# Nanobody variants against holo-[acyl-carrier-protein] synthase

The target is holo-[acyl-carrier-protein] synthase, the enzyme that attaches phosphopantetheine to acyl carrier protein. The site comprises a helix and its flanking strands and loops.

Target sequence: MKIIGIGTDLVWVPRIQRLLQRHGDRAAAKILGDQEYLGYKNAANPIAFLAKRFAAKEAVAKAFGSGFRHGLSLRHIQVANDAAGKPLLQFTEQALVLCEQYQVSQSFISLTDDGDYAGAYVILSGDG

Starting binder, a 120-residue nanobody: QLQLQESGPGLVKPSETLSLTCTVSGGSVSSGGYLWGWIRQPPGKGLEWIGHIIVGGGTHYNPSLENRVTISVDTSKNQFSLKLSSVTAADTAVYYCARVDQPNGIVIHRGQGTLVTVSS

Every structure here is predicted, and every outcome is computed from its modelled interface rather than measured. Numbering is sequential along each chain. Each mutant is built from and compared with the reference, the best design so far.

## I106S + I108R

In CDR3, Ile106 rests against target Phe91, Ser105 and Gln106 and shares a backbone hydrogen bond with that serine, while Ile108 covers target Leu96. I'd call I106S + I108R a loser for predicted binding, by a wide margin. No reliable pose emerges. Losing hydrophobic contact is the likely cause, though either replacement could be responsible.

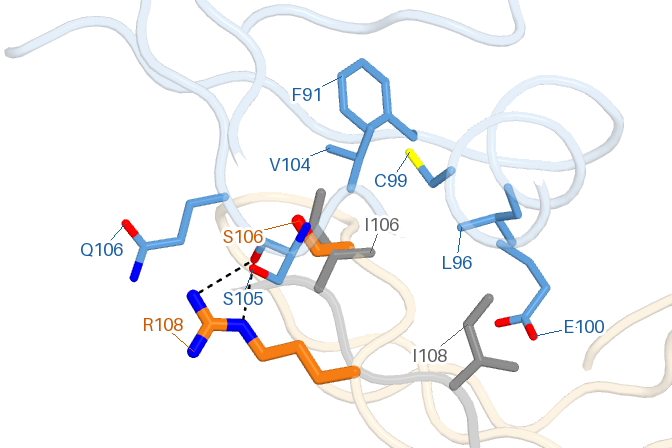
I106S + I108R, with old side chains gray, new ones orange and target residues, including Phe91 and Leu96, blue. Dashes in these pictures mark polar contacts in a single prediction; only those that persist from model to model count as bonds in the text.

## V107H

Val107 of CDR3 has no consistent target contact. With V107H applied, predicted binding is greatly reduced. The binder's placement becomes uncertain, which the contacts do not explain.

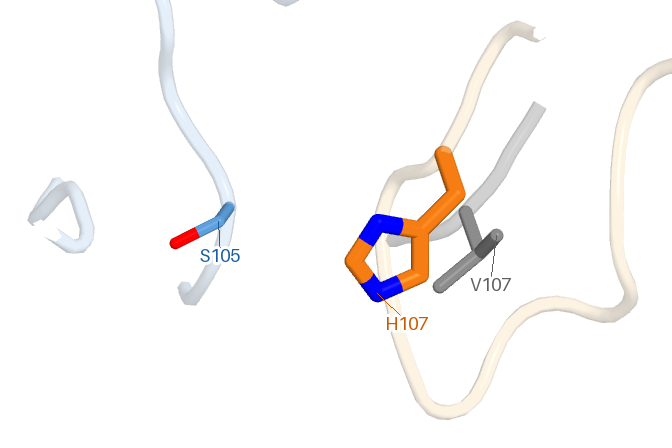
V107H beside target Ser105.

## P103R

Pro103 of CDR3 lies against target Leu88 and Gln90. Introduce P103R and what you get is an improvement in predicted binding, making this the reference.

Arg103 only grazes target Gln90, but the pose shifts. Binder Asn104 pairs its backbone with target Phe91, and binder Leu47 and Ile106 reach target Gln101 and Val104, respectively. Binder Trp49 leaves target Leu96, while binder Gln102 loses its packing against Gln90 and its hydrogen bond to Phe91. Removing the rigid proline may let the loop settle differently.

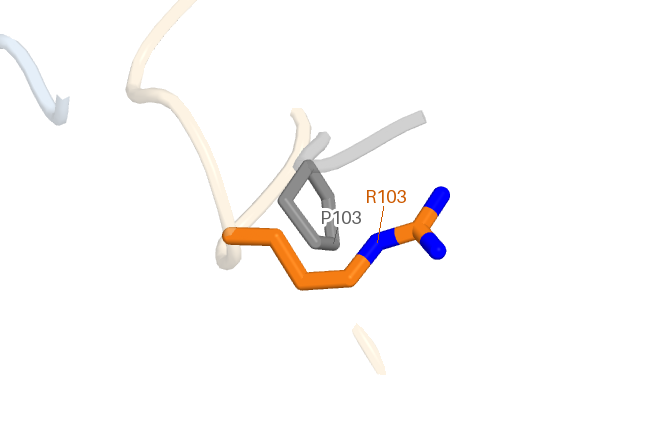
P103R, with the old binder overlaid on the new pose and no target residue near enough to draw.

## Q102F

The backbone of CDR3 Gln102 now hydrogen-bonds to target Gln90. The Q102F mutant is expected to bind far more weakly than the reference. It finds no dependable pose, perhaps because a bulky, nonpolar ring fits poorly beside the target strand.

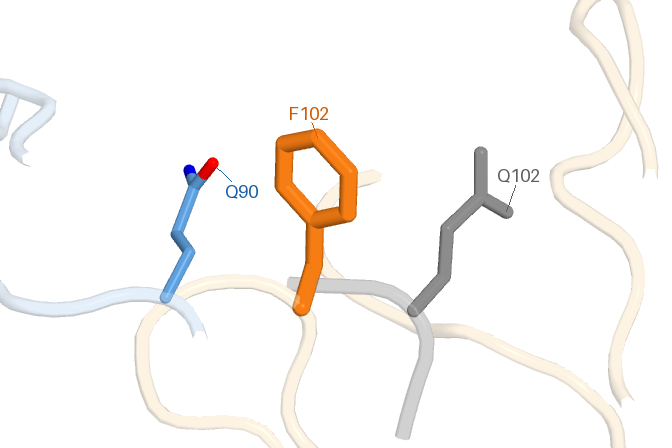
Q102F beside target Gln90.

## N104E + V107R

In CDR3, Asn104 bonds backbone to backbone with target Phe91, and Val107 now touches target Leu96 and Glu100. The modelled interaction benefits from N104E + V107R, and this mutant becomes the reference.

Neither new residue keeps a stable contact. The pose moves again: binder Gln102 lies against target Phe91 and bonds to its backbone, and binder Ile106 recovers its backbone bond with target Ser105. The contacts gained earlier with target Gln101 and Val104 disappear. The restored hydrogen bonds may explain the gain, but neither replacement can be credited alone.

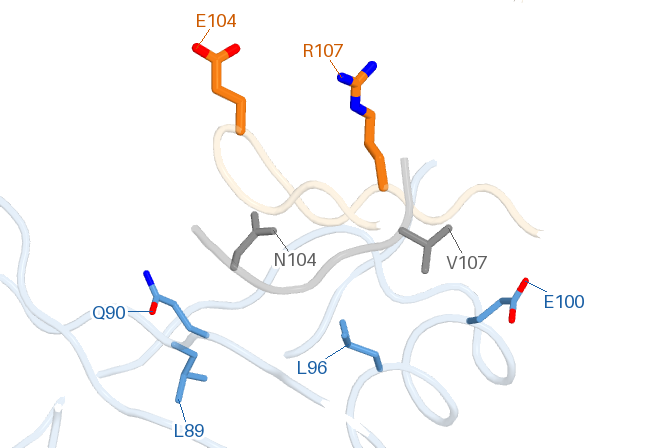
N104E + V107R with target Leu89, Gln90, Leu96 and Glu100.

## V100F + G105Q

In CDR3, Val100 sits against target Leu96 and Gly105 brushes target Ser105. With V100F + G105Q, the binder is predicted to hold the target much more loosely. Phe100 still meets target Leu96, Gln105 reaches target Gln106, and the backbone of binder Leu47 bonds to target Gln101. However, framework Arg110 stops packing against target Glu100. Added bulk at either position may disturb the fit.

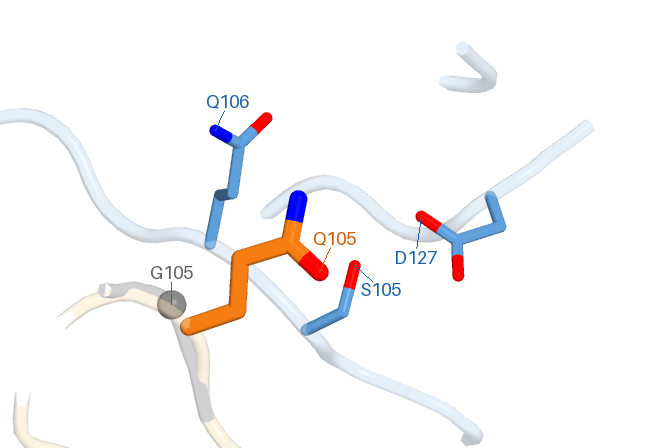
G105Q with target Ser105, Gln106 and Asp127.

## L35Y

Leu35 of CDR1 lightly touches target Thr92 and Leu96. I'd call L35Y a heavy loss for predicted binding. Tyr35 makes no lasting contact, although binder Gln102 gains one with target Leu96. These small changes leave the size of the drop unexplained.

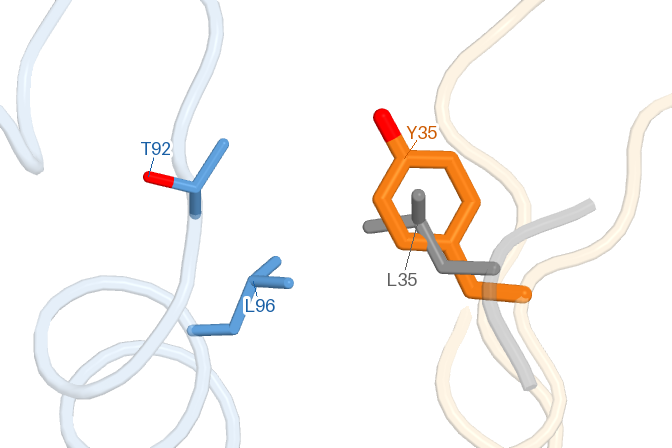
L35Y with target Thr92 and Leu96.

## G57E + R107H

Neither Gly57 in CDR2 nor Arg107 in CDR3 consistently touches the target. With G57E + R107H applied, predicted binding is enhanced, and both replacements enter the reference.

The new residues also lack stable contacts, while binder His52 gains packing against target Glu93. The benefit is probably indirect and could come from either replacement. Histidine at 107 fares badly in the starting design, so its effect seems to depend on the surrounding sequence.

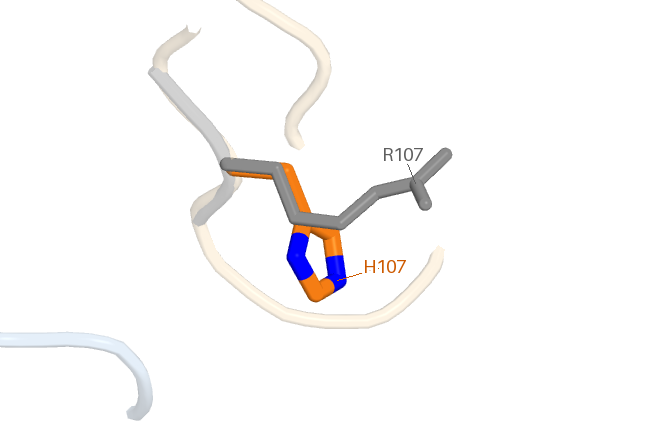
R107H, with no target residue close enough to show.

## Y61E + I106S

Tyr61 of CDR2 grazes target Glu93. Binder Ile106 nestles against target Phe91, Cys99 and Ser105, keeping its backbone bond. Introduce Y61E + I106S and predicted binding declines steeply. No trustworthy pose remains. Both mutants containing I106S behave this way, suggesting that serine is too small and polar for this patch, though neither isolates it.

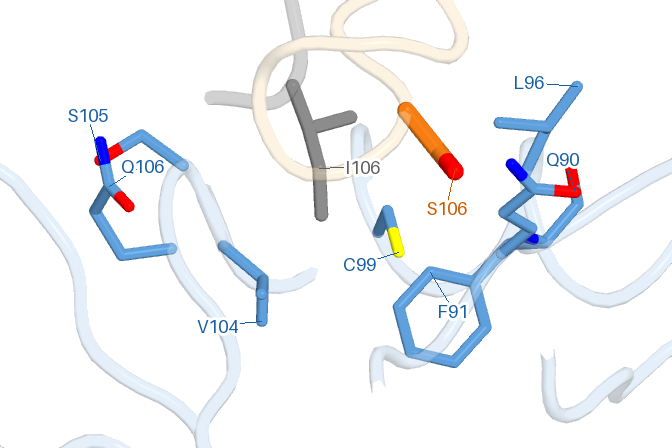
I106S overlaid on the earlier pose, among target residues including Phe91, Cys99 and Ser105.

## V100W + I108H

Binder Val100 and Ile108 both contact target Leu96, and Ile108 also meets target Glu100. The V100W + I108H mutant is expected to show much weaker binding than the reference. Its pose is unresolved. Tryptophan may crowd the helix, histidine may cover the leucine poorly, or both.

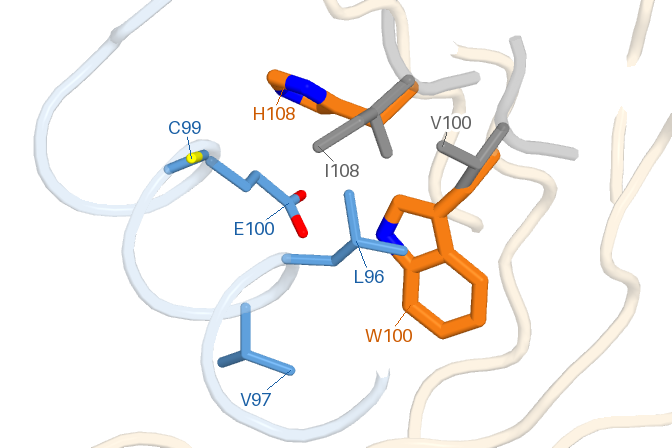
V100W + I108H with target Leu96, Val97, Cys99 and Glu100.

## V100L

This replacement changes only binder Val100, which leans on target Leu96. The modelled interaction suffers badly with V100L. No convincing pose is found. Leucine is also hydrophobic, so the position probably needs valine's compact, beta-branched shape.

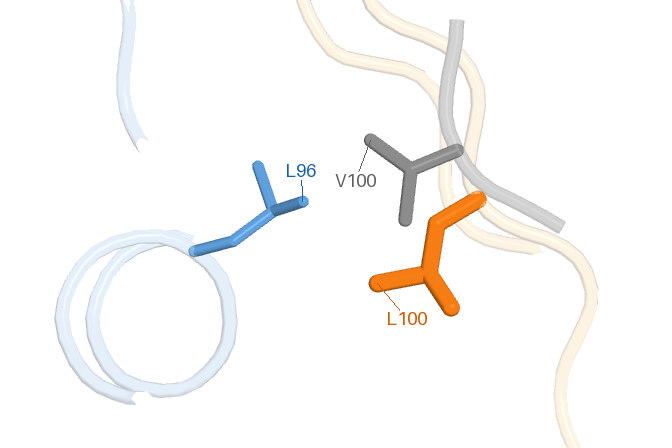
V100L beside target Leu96.

## E104R

Glu104 of CDR3 has no regular partner on the target. With E104R, the binder is predicted to bind about as before, and the reference keeps Glu104. Arg104 finds no partner either, which likely explains why reversing the charge matters so little.

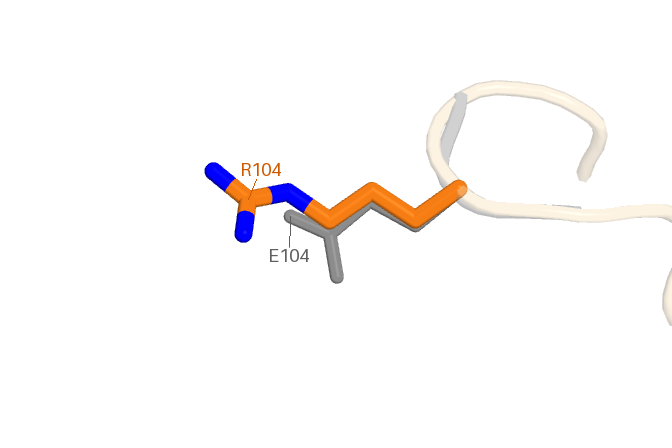
E104R, with no target residue within drawing distance.

## Y61F + Q102P

Binder Tyr61 skims target Glu93, while binder Gln102 touches target Phe91 and hydrogen-bonds to its backbone. I'd call Y61F + Q102P a major loser for predicted binding.

Neither new residue holds a contact. Binder Ile106 loses its backbone bond, and binder Trp49 and Ile108 part from target Leu96 and Glu100, respectively. New framework contacts with target Val97 and Gln101 do not compensate. Proline cannot donate a hydrogen bond and may distort CDR3, although Y61F could contribute.

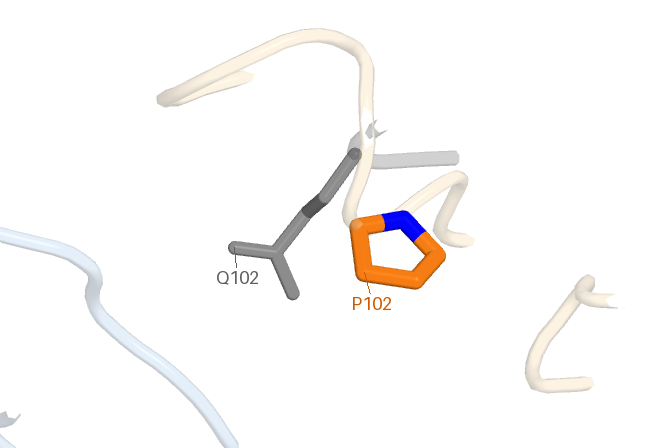
Q102P, with the old binder superimposed on the new pose and no target residue near enough to draw.

## G105S

Gly105 of CDR3 makes glancing contact with target Ser105 and Gln106. With G105S applied, predicted binding is reduced. The new serine touches the same residues just as lightly, but binder Gln102 trades packing against target Phe91 for Gln90, and binder His52 leaves target Glu93. Glycine's flexibility may help seat the loop.

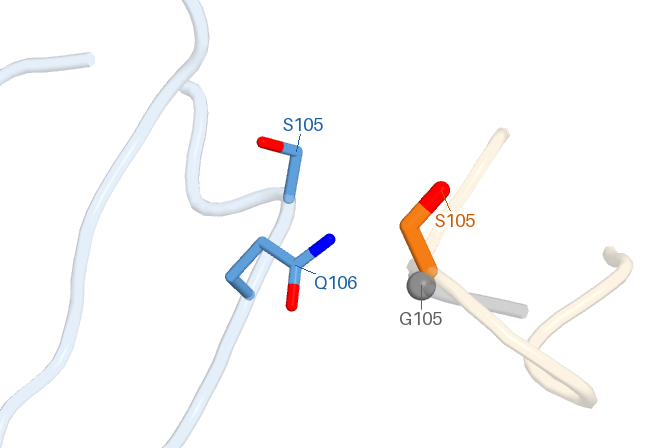
G105S with target Ser105 and Gln106.

## Y61R + I108Y

Binder Tyr61 just reaches target Glu93, and binder Ile108 lies across target Leu96 and Glu100. Introduce Y61R + I108Y and what you get is a decline in predicted binding. Both new residues keep the same partners, so the contacts offer no clear cause.

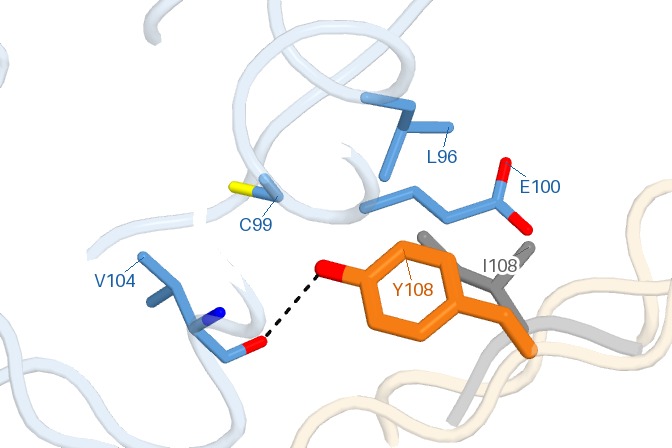
I108Y with target Leu96, Cys99, Glu100 and Val104.

## G57E + P103R + N104E + V107H

The best design carries these four replacements and is predicted to bind far better than the start, with a confidently modelled interface.

Final sequence: QLQLQESGPGLVKPSETLSLTCTVSGGSVSSGGYLWGWIRQPPGKGLEWIGHIIVGEGTHYNPSLENRVTISVDTSKNQFSLKLSSVTAADTAVYYCARVDQREGIHIHRGQGTLVTVSS

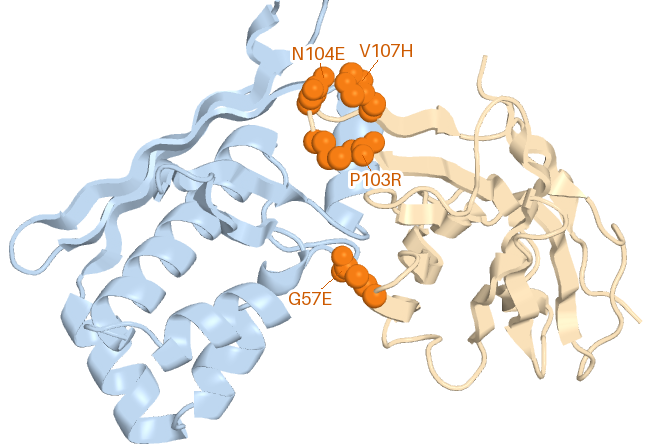
The final complex, with the target pale blue, the binder pale orange and side chains differing from the start as orange spheres.

## What the predictions favor

The predictions favor aliphatic side chains against the target's hydrophobic patch: binder Val100 and Ile108 on target Leu96, and binder Ile106 on target Phe91 and Cys99. Hydrogen bonds hold CDR3 to the target backbone, from the side chain of binder Gln102 to Phe91 and from the backbone of binder Ile106 to Ser105.

Outside CDR3, binder Leu47 and Trp49 supply nonpolar surface around target Val97 and backbone bonds to target Gln94. Binder His52 rests against target Glu93, and the positive Arg110 forms a salt bridge with target Glu100.

Predicted gains come from replacements that end up making little direct contact, probably by changing how the binder settles. Binder position 103 favors arginine over proline, 104 accepts either charge, and 105 is best left as glycine. The predictions argue against larger residues at binder position 100, tyrosine at 35 and phenylalanine at 102. On the less certain evidence of paired replacements, they also discourage proline at 102 and giving up isoleucine at 106 or 108.